An antibody Fv against a bacterial DUF1272 protein

The starting design was an antibody Fv whose heavy chain (HC) and light chain (LC) met the strands and loops of a bacterial DUF1272 domain-containing protein. All structures and binding effects described here, however plausible, were computed rather than measured. Numbering runs sequentially along each chain.

Target: MKVLLRSKITCSECGHQKEEEMPTNACQFFYYCESCGMLLRPKAGDCCVFCSYGSVPCPPVQQGSCAC

Starting design: VH: EVKLVESGGGLVQPGGSLKLSCAASGITVSSYFMSWVRQTPEKRLEWVAYIGLSSDYTYYPDTVKGRFTISRDNAKNSLYLQMSSLRSEDTAMYYCARLRLDGFAPRGLDVWGAGTTVTVSS VL: DIQMTQSPSSLSASLGGKVTITCKASQDIYNLIAWYQHKPGKGPRLLIQYDNKLAPDIPSRFTGSGSGRDYSFSISNLEPEDIAIYYCLQQGTGMTFGGGTQLEIK

The two are predicted to dock like this:
């Protein structure tokens, strides 16, 4: 399988990093940092938090879908 | 069974200080985001403190910032709220509560104590 | 700062009936809303979690709906034990409770 399902998300507030298993069929619009409690939301123009703060984009984007 | 028990409330004069405690059983407090919430005499609920999994990450609304400090003691499995420069508007029932996450999202403040009363009056 | 405007502040209804309470957020909260029941002498009780999910062990006669800035909470088949104050809570930026709704059963 060529689609990557795990992404290392970096909190923009505190820098905490955690590897997460991404949803394969949904856009993740929020992410609570387990360390500092900051609620991450996608940056303007991004479809999900993994596209904004993750090491790899969410699965729908990897497969060429623009519909998050 | 998860239980949270608040204590340390009482009557205090304006400008005074008070330290609230929350003893937890059935959970390890260091594993969860914890919060203090108060209910005013007008029955409004107000969040007053929130602590992350690292004790370095504490958060307060402007109404109490600089006067209240949330902390925890992992060895005693307890949460604290140090209150100083108390005002009459700080009179309330104070609850400690656990924030539970469901994957990446906040499930909510799902466990609450029964509260401890703080009265700030001359 | 996100403000939550909860309506109505009080309401009265008949046993077996249905009531609806609304909360309007000052900005989008992405369904990061929770609903609580509060009775004297006890801590608040979580009824509805984010994304309108029913909390564990809560009867399905409690429901949440809405999106964006506009959210509703309903209780059907009202019972005497439903007399309480109900609150919404946004958890998107900090935490903000609605002003509360006192439910009476007539």
């Amino acid at each position: 399988m060529k689609v990557l399902l795990r992404s290392k998300i970096t909190c923009s507030e505190c820098g905490h990093q955690k590897e997460e298993e991404m949803p394969t069929n949904a856009c993740q619009f929020f992410y609570y940092c387990e360390s500092c409690g900051m609620l991450l939301r996608p940056k303007a123009g991004d479809c999900c938090v993994f596209c904004s703060y993750g090491s790899v984009p969410c699965p729908p984007v990897q497969q060429g879908s623009c519909a998050c | 069974e998860v239980k949270l028990v608040e204590s340390g409330g009482g009557l205090v004069q304006p400008g005074g200080s008070l330290k609230l405690s929350c003893a937890a059983s059935g959970i390890t407090v260091s594993s969860y985001f914890m919060s203090w919430v108060r209910q005013t005499p007008e029955k409004r609920l107000e969040w007053v403190a929130y602590i992350g999994l690292s004790s370095d990450y504490t958060y307060y609304p402007d109404t109490v910032k600089g006067r209240f400090t949330i902390s925890r003691d992992n060895a005693k499995n307890s949460l604290y709220l140090q209150m100083s420069s108390l005002r009459s508007e700080d009179t309330a029932m104070y609850y400690c509560a656990r924030l539970r996450l469901d994957g990446f999202a906040p499930r909510g403040l799902d466990v609450w104590g029964a509260g401890t009363t703080v009265t700030v009056s001359s | 700062d996100i403000q939550m405007t909860q309506s109505p502040s009080s309401l009265s209804a008949s046993l077996g009936g249905k009531v609806t309470i609304t909360c309007k957020a000052s900005q989008d909260i992405y369904n990061l809303i929770a609903w609580y029941q509060h009775k004297p002498g006890k801590g608040p009780r979580l009824l509805i979690q984010y994304d309108n999910k029913l909390a564990p062990d809560i009867p399905s006669r409690f429901t949440g709906s809405g999106s964006g800035r506009d959210y509703s909470f309903s209780i059907s088949n009202l019972e005497p034990e439903d007399i309480a104050i109900y609150y919404c809570l946004q958890q998107g930026t900090g935490m903000t409770f609605g002003g509360g709704t006192q439910l009476e059963i007539k």

The third HC loop lay along target Tyr31 and Tyr32, with HC Phe104 resting against target Glu20, Gln28, Tyr31 and Phe50. The other HC loops covered the target's Glu34 to Gly37 turn, while the LC met target Phe30, Tyr32, Leu39 and Arg41. This design served as the first lead.

The first variant, HC Leu101→Tyr, replaced a side chain lying against target Tyr32. According to the prediction, it bound worse than the current lead. No reliable pose emerged; the ring may have been too bulky for the site.

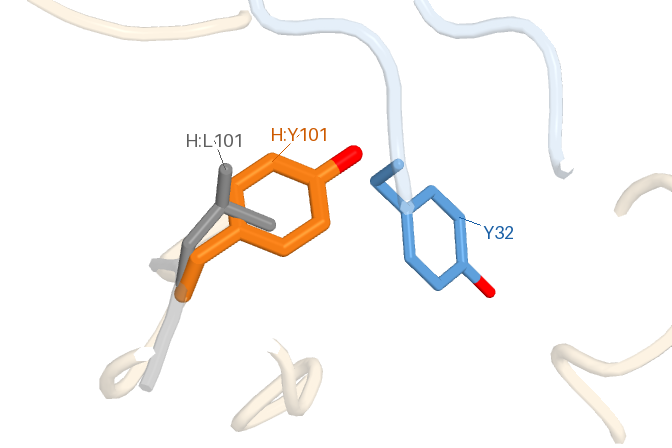
HC Leu101→Tyr beside target Tyr32, with the old side chain gray, the new one orange and the target blue. Here and below, any dashes link polar atoms that lie close in one sampled model; the text goes by what most predictions agree on, which may be fewer bonds.

Next came HC Phe33→Tyr, HC Ser54→Tyr and LC Leu32→Phe. The old residues respectively contacted target Glu34 and Gly37, grazed target Ser35, and lay against target Phe30 and Leu39. Together the edits hurt predicted binding. The pose was uncertain, and although each edit added bulk, none could be blamed individually.

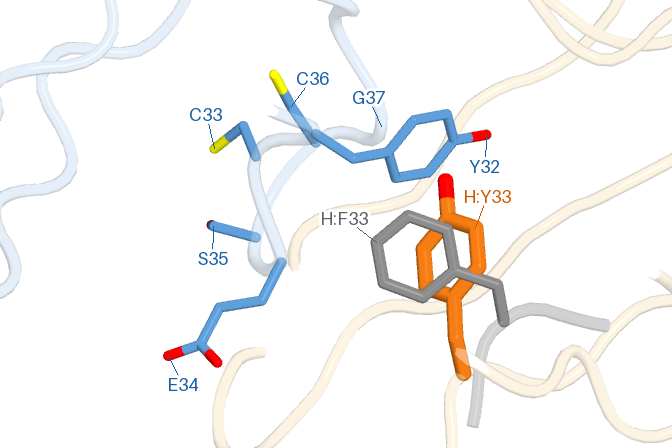
HC Phe33→Tyr with target Tyr32 through Gly37.

HC Leu53→Asn was paired with LC Leu32→Met. The HC leucine shared a backbone hydrogen bond with target Ser35, and the LC leucine touched target Phe30 and Leu39. The computed outlook was neutral, and the lead stayed. Methionine kept both contacts, while asparagine lost the bond and leaned on target Glu34. HC Tyr50 gained a hydrogen bond to the target as LC Gln91 lost one, so the changes may have cancelled.

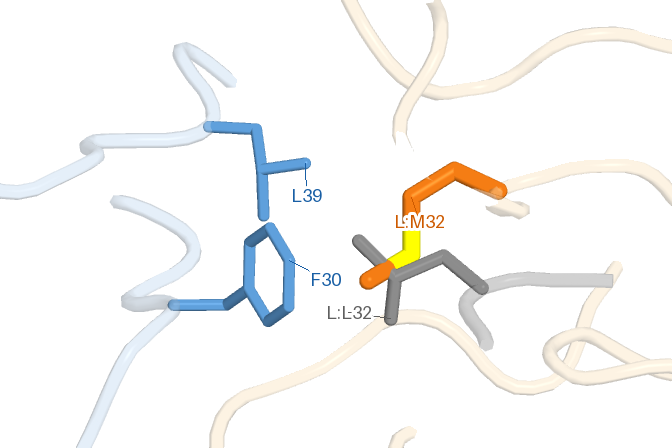
LC Leu32→Met with target Phe30 and Leu39.

HC Leu101→Val returned to the leucine against target Tyr32. With this edit the modelled interaction was reinforced, and the variant became the current lead. Valine kept the same contact. Taken with the tyrosine result, this suggested a tight space better suited to a compact side chain.

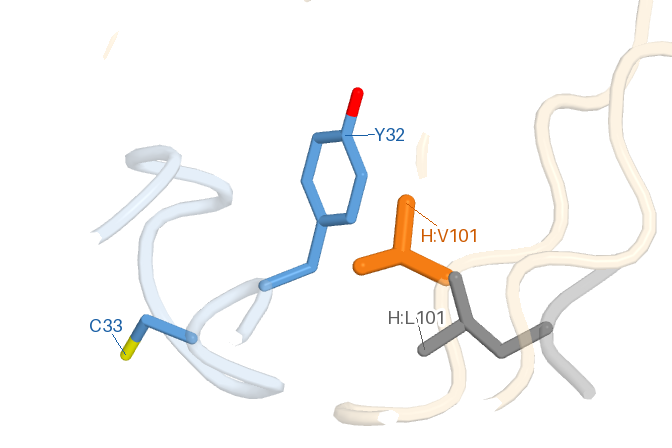
HC Leu101→Val with target Tyr32 and Cys33.

HC Asp102→Tyr and HC Phe104→Glu replaced an aspartate that skimmed target Glu34 and the ring against target Glu20, Gln28, Tyr31 and Phe50. I would call the pair a heavy loser for predicted binding. No dependable pose was found. Putting a carboxylate on a partly aromatic patch beside target Glu20 was a plausible cause, though the edits were not separated.

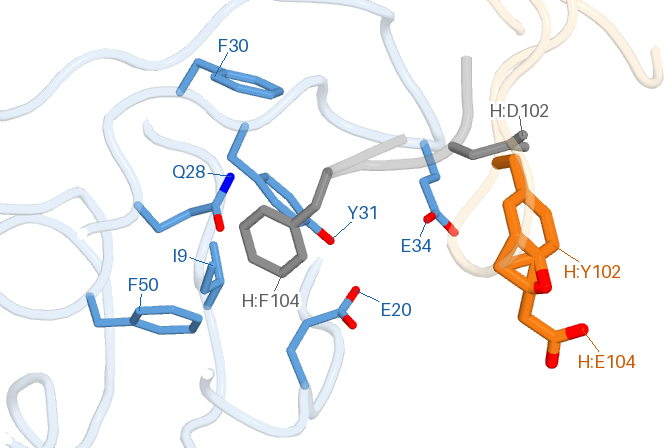
HC Phe104→Glu and Asp102→Tyr overlaid on the lead's pose, near target Glu20, Gln28, Tyr31, Glu34 and Phe50.

The next variant combined HC Asp56→Ser, HC Gly103→Pro and LC Tyr30→Trp. The aspartate had no lasting contact, the glycine's backbone bonded to target Tyr32 and Glu34, and the tyrosine touched target Phe29 and Arg41. It was predicted to bind better than the current lead, and all three edits were carried forward. Proline kept the bond to target Tyr32, gave up the other and contacted target Tyr31; tryptophan lay on target Arg41. HC Tyr50 replaced HC Tyr59 in bonding to the target Cys36 backbone. Proline may have stiffened the loop, but its share was not isolated.

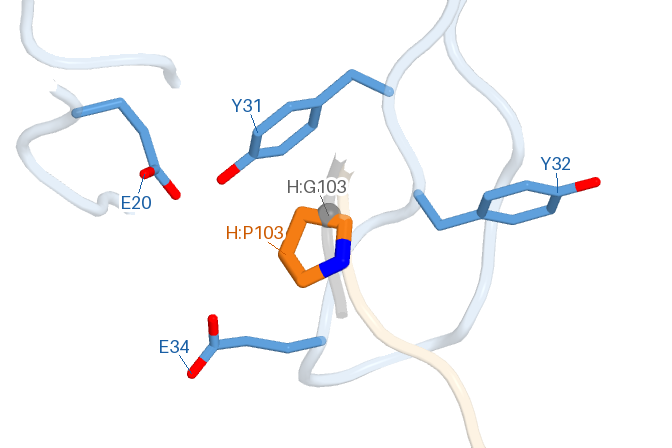
HC Gly103→Pro with target Glu20, Tyr31, Tyr32 and Glu34.

HC Phe33→Leu and LC Thr93→Asp altered a ring covering target Glu34 to Gly37 and a threonine grazing target Leu39. The change helped computed binding, and both edits entered the lead. Leucine only brushed the turn, and aspartate lightly touched target Arg41. HC Tyr57 and Tyr59 now reached target Glu13, and HC Val101 met target Glu34, so the gain may have come from the interface resettling.

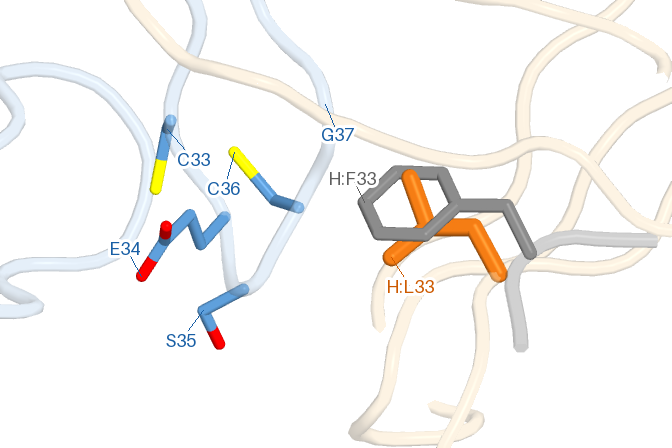
HC Phe33→Leu with target Cys33 through Gly37.

HC Tyr59→Asn, HC Pro103→Leu and LC Gln91→Glu followed. The tyrosine bonded to target Glu13 and touched target Met38, the proline lay against target Tyr31 and Glu34, and the glutamine's backbone bonded to target Tyr32. The predicted outlook was strongly negative. Leucine preserved the proline's contacts, but asparagine disengaged and glutamate lost the backbone bond. The missing hydrogen bonds, a looser loop or both could have been responsible.

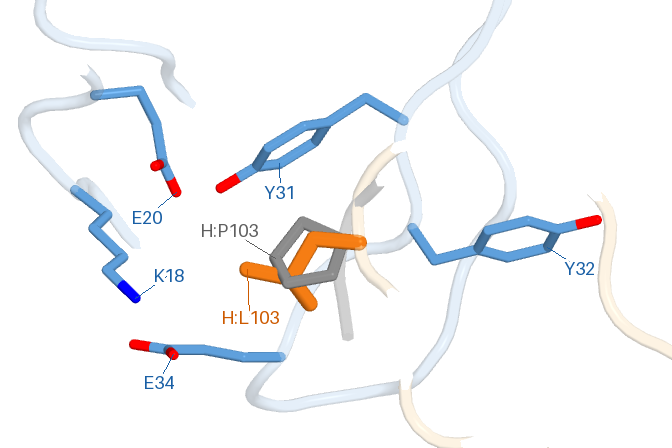
HC Pro103→Leu with target Lys18, Glu20, Tyr31, Tyr32 and Glu34.

LC Gly94→Leu changed a residue with no lasting target contact. The edit strengthened the modelled interaction and joined the lead. Leucine also stayed clear of the target, and LC Gly92 lost a backbone bond to target Arg41, so the contacts did not explain the gain.

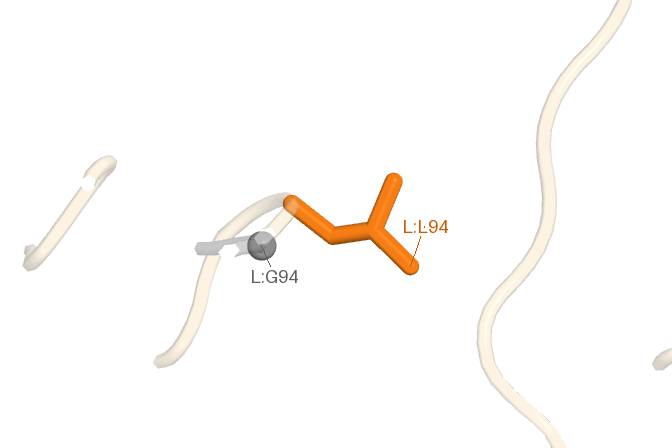
LC Gly94→Leu, with no target residue close enough to draw.

HC Arg107→Tyr replaced an arginine that lay against target Tyr32 and hydrogen-bonded to the target Gly37 backbone. On the computed evidence, I would call it a severe loser. Tyrosine made no stable contact, and HC Val101 left target Glu34. The rigid ring apparently could not reproduce arginine's long reach to a backbone carbonyl.

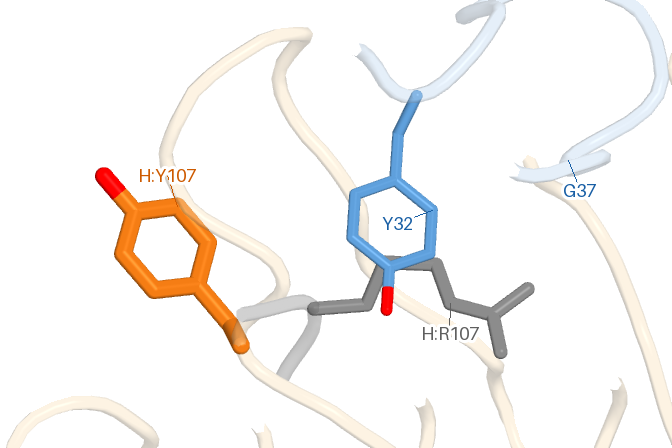
HC Arg107→Tyr with target Tyr32 and Gly37.

HC Tyr57→Asn, HC Arg107→Phe and LC Leu32→Arg came together. Besides the arginine's contacts, these involved the tyrosine's with target Glu13, Cys14 and Cys36 and the leucine's with target Phe30, Tyr32 and Leu39. The prediction placed this variant far below the current lead. Asparagine bonded to the target Cys36 backbone and touched target Met38. Phenylalanine reached target Tyr32 but could not bond to target Gly37, and the new LC arginine merely grazed target Gln28. Any of the three might have contributed.

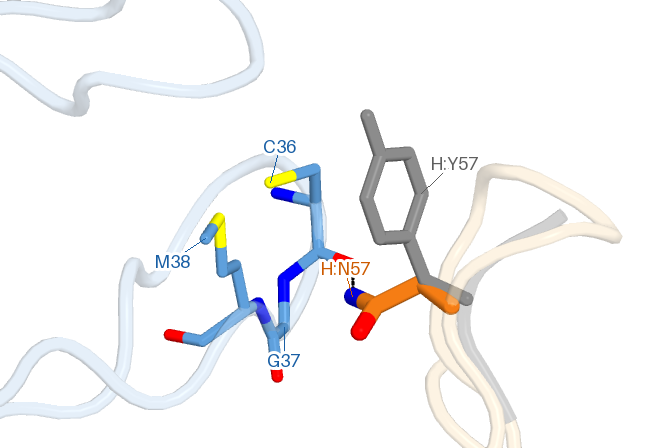
HC Tyr57→Asn with target Cys36, Gly37 and Met38, the earlier binder overlaid on the new pose.

HC Leu53→Met altered the residue that touched target Ser35 and shared a backbone bond with it. The change was neutral for predicted binding and was not kept. Methionine preserved both interactions, as might be expected where much of the contact ran through the main chain.

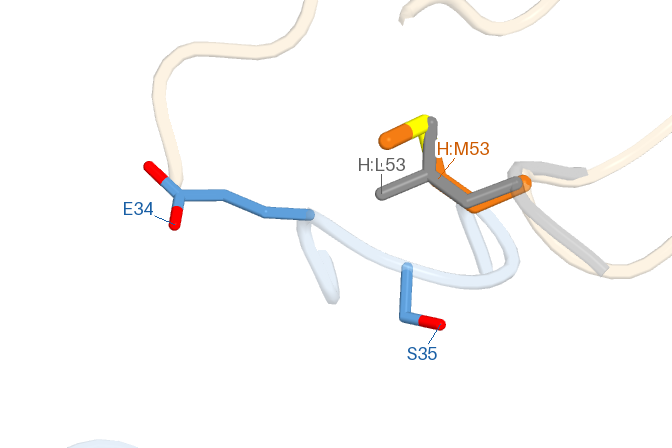
HC Leu53→Met with target Glu34 and Ser35.

LC Leu32→Met was then tried alone, at the leucine among target Phe30, Tyr32 and Leu39. Its modelled outlook was negative. Methionine held the aromatic residues but lost target Leu39. Branched leucine probably filled this patch better, a difference that the earlier pairing, on a different lead, had not revealed.

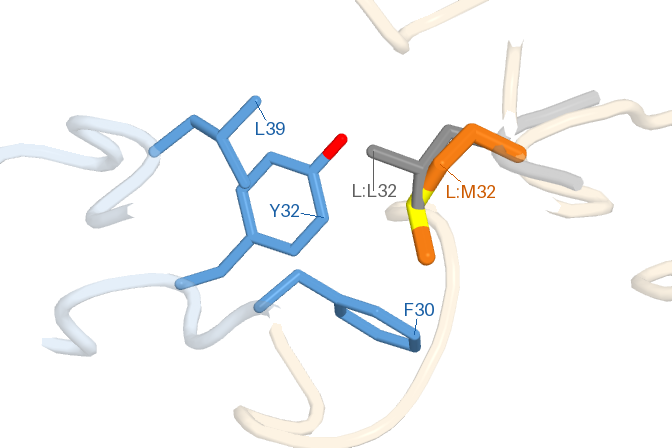
LC Leu32→Met with target Phe30, Tyr32 and Leu39.

HC Tyr50→Phe, HC Tyr57→Phe and LC Leu32→Glu changed that leucine and two tyrosines. The first tyrosine bonded to the target Cys36 backbone and touched target Gly37; the second covered target Glu13, Cys14 and Cys36. These edits badly undermined the predicted interaction. HC Phe50 lost the bond, and HC Phe57 and Tyr59 let go of target Glu13. Glutamate bonded to target Tyr32 but abandoned target Phe30 and Leu39. Both the missing hydroxyls and the charge on a nonpolar patch were plausible costs.

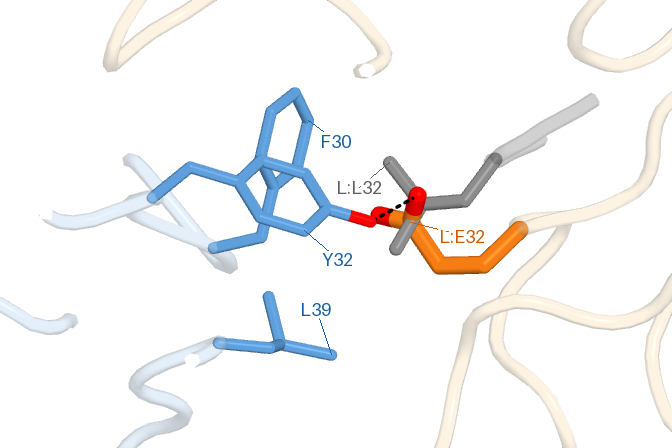
LC Leu32→Glu with target Phe30, Tyr32 and Leu39.

HC Arg107→Ile again replaced the arginine spanning target Tyr32 and Gly37. I would call it a loser for computed binding. Isoleucine held neither contact. Like tyrosine and phenylalanine, it failed to bond to target Gly37, suggesting that hydrophobic bulk could not substitute for a long hydrogen-bond donor.

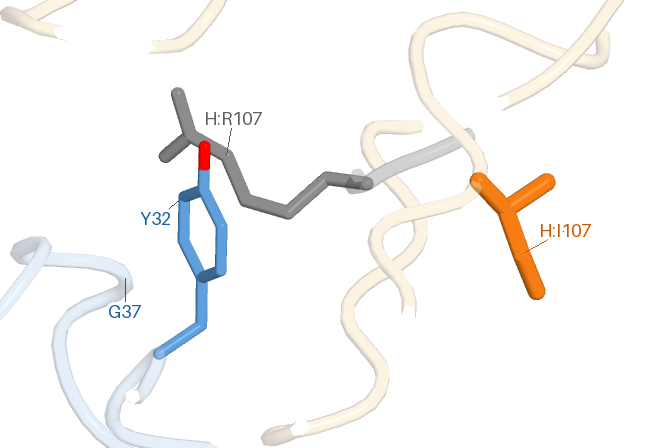
HC Arg107→Ile with target Tyr32 and Gly37.

LC Trp30→Tyr restored the original residue in place of a ring touching target Phe29 and Arg41. According to the prediction, it bound much like the current lead, which was retained. Tyrosine lost target Phe29 but both touched and hydrogen-bonded to target Arg41, perhaps an even trade.

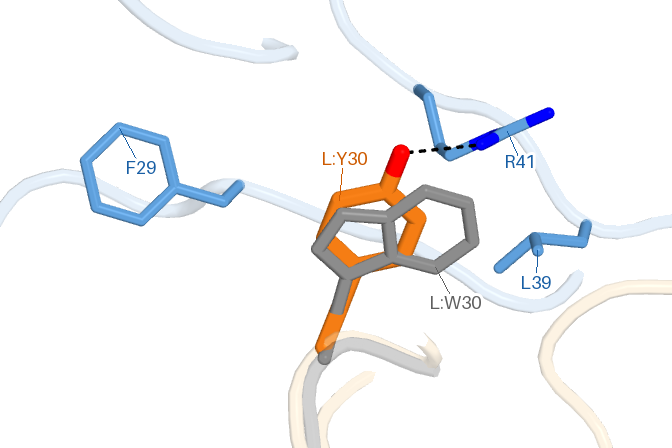
LC Trp30→Tyr with target Phe29, Leu39 and Arg41.

LC Trp30→Ser removed that ring from target Phe29 and Arg41 altogether. The change was neutral for modelled binding, and tryptophan stayed. Serine only brushed target Phe30, while LC Gly92 regained its bond to target Arg41. The ring therefore seemed dispensable.

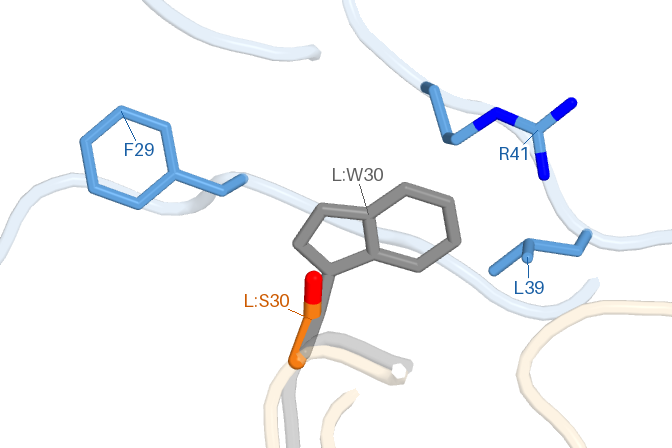
LC Trp30→Ser with target Phe29, Leu39 and Arg41.

HC Leu33→Asn and HC Pro103→Phe replaced the leucine skimming target Glu34 to Gly37 and the proline that touched target Tyr31 and Glu34 and bonded to target Tyr32. The computed outlook was strongly negative, and no trustworthy pose emerged. Phenylalanine may have crowded or loosened the loop, but asparagine's part remained unknown.

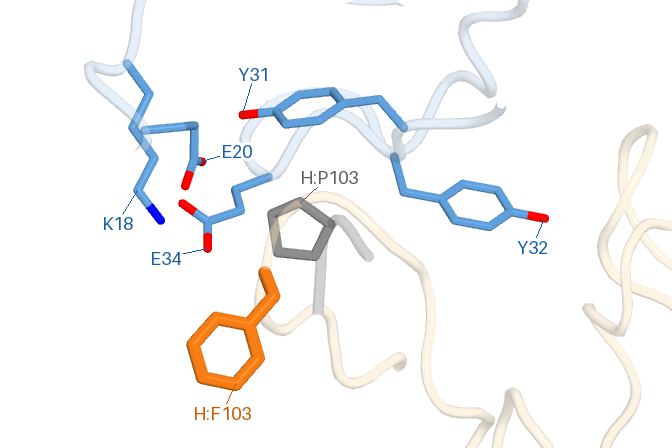
HC Pro103→Phe overlaid on the lead's pose, near target Lys18, Glu20, Tyr31, Tyr32 and Glu34.

The best design overall was the lead formed by LC Gly94→Leu, which also carried HC Leu33, Ser56, Val101 and Pro103 and LC Trp30 and Asp93. It was predicted to bind far better than the start, with a confidently modelled interface.

Final design: VH: EVKLVESGGGLVQPGGSLKLSCAASGITVSSYLMSWVRQTPEKRLEWVAYIGLSSSYTYYPDTVKGRFTISRDNAKNSLYLQMSSLRSEDTAMYYCARLRVDPFAPRGLDVWGAGTTVTVSS VL: DIQMTQSPSSLSASLGGKVTITCKASQDIWNLIAWYQHKPGKGPRLLIQYDNKLAPDIPSRFTGSGSGRDYSFSISNLEPEDIAIYYCLQQGDLMTFGGGTQLEIK

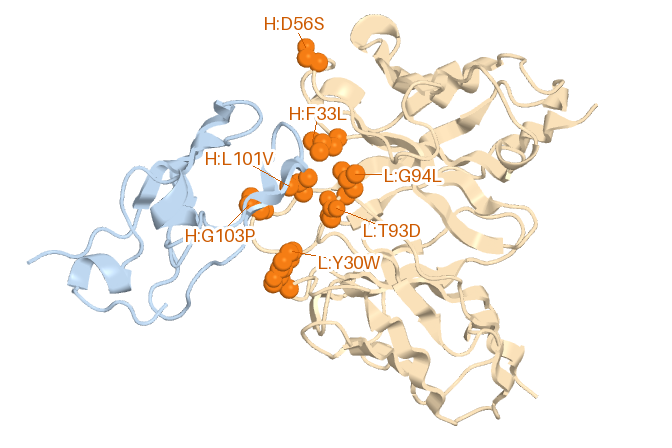
The final complex, with the target pale blue, the binder pale orange and side chains that differ from the start as orange spheres.

The predictions favored a binder built around target Tyr32, with compact HC Val101 and branched, nonpolar LC Leu32 against its ring, backbone bonds from HC Pro103 and LC Gln91, and HC Arg107 reaching past it to target Gly37. With evidence only from combined edits, they also favored proline at HC 103, an aromatic HC Phe104 against target Tyr31 and Phe50, and tyrosines at HC 50, 57 and 59 facing target Cys36 and Glu13. HC 53 and LC 30 tolerated substitution. The changes to avoid were a bulky ring at HC 101, loss of the arginine at HC 107 and, less certainly, charge at HC 104 or LC 32.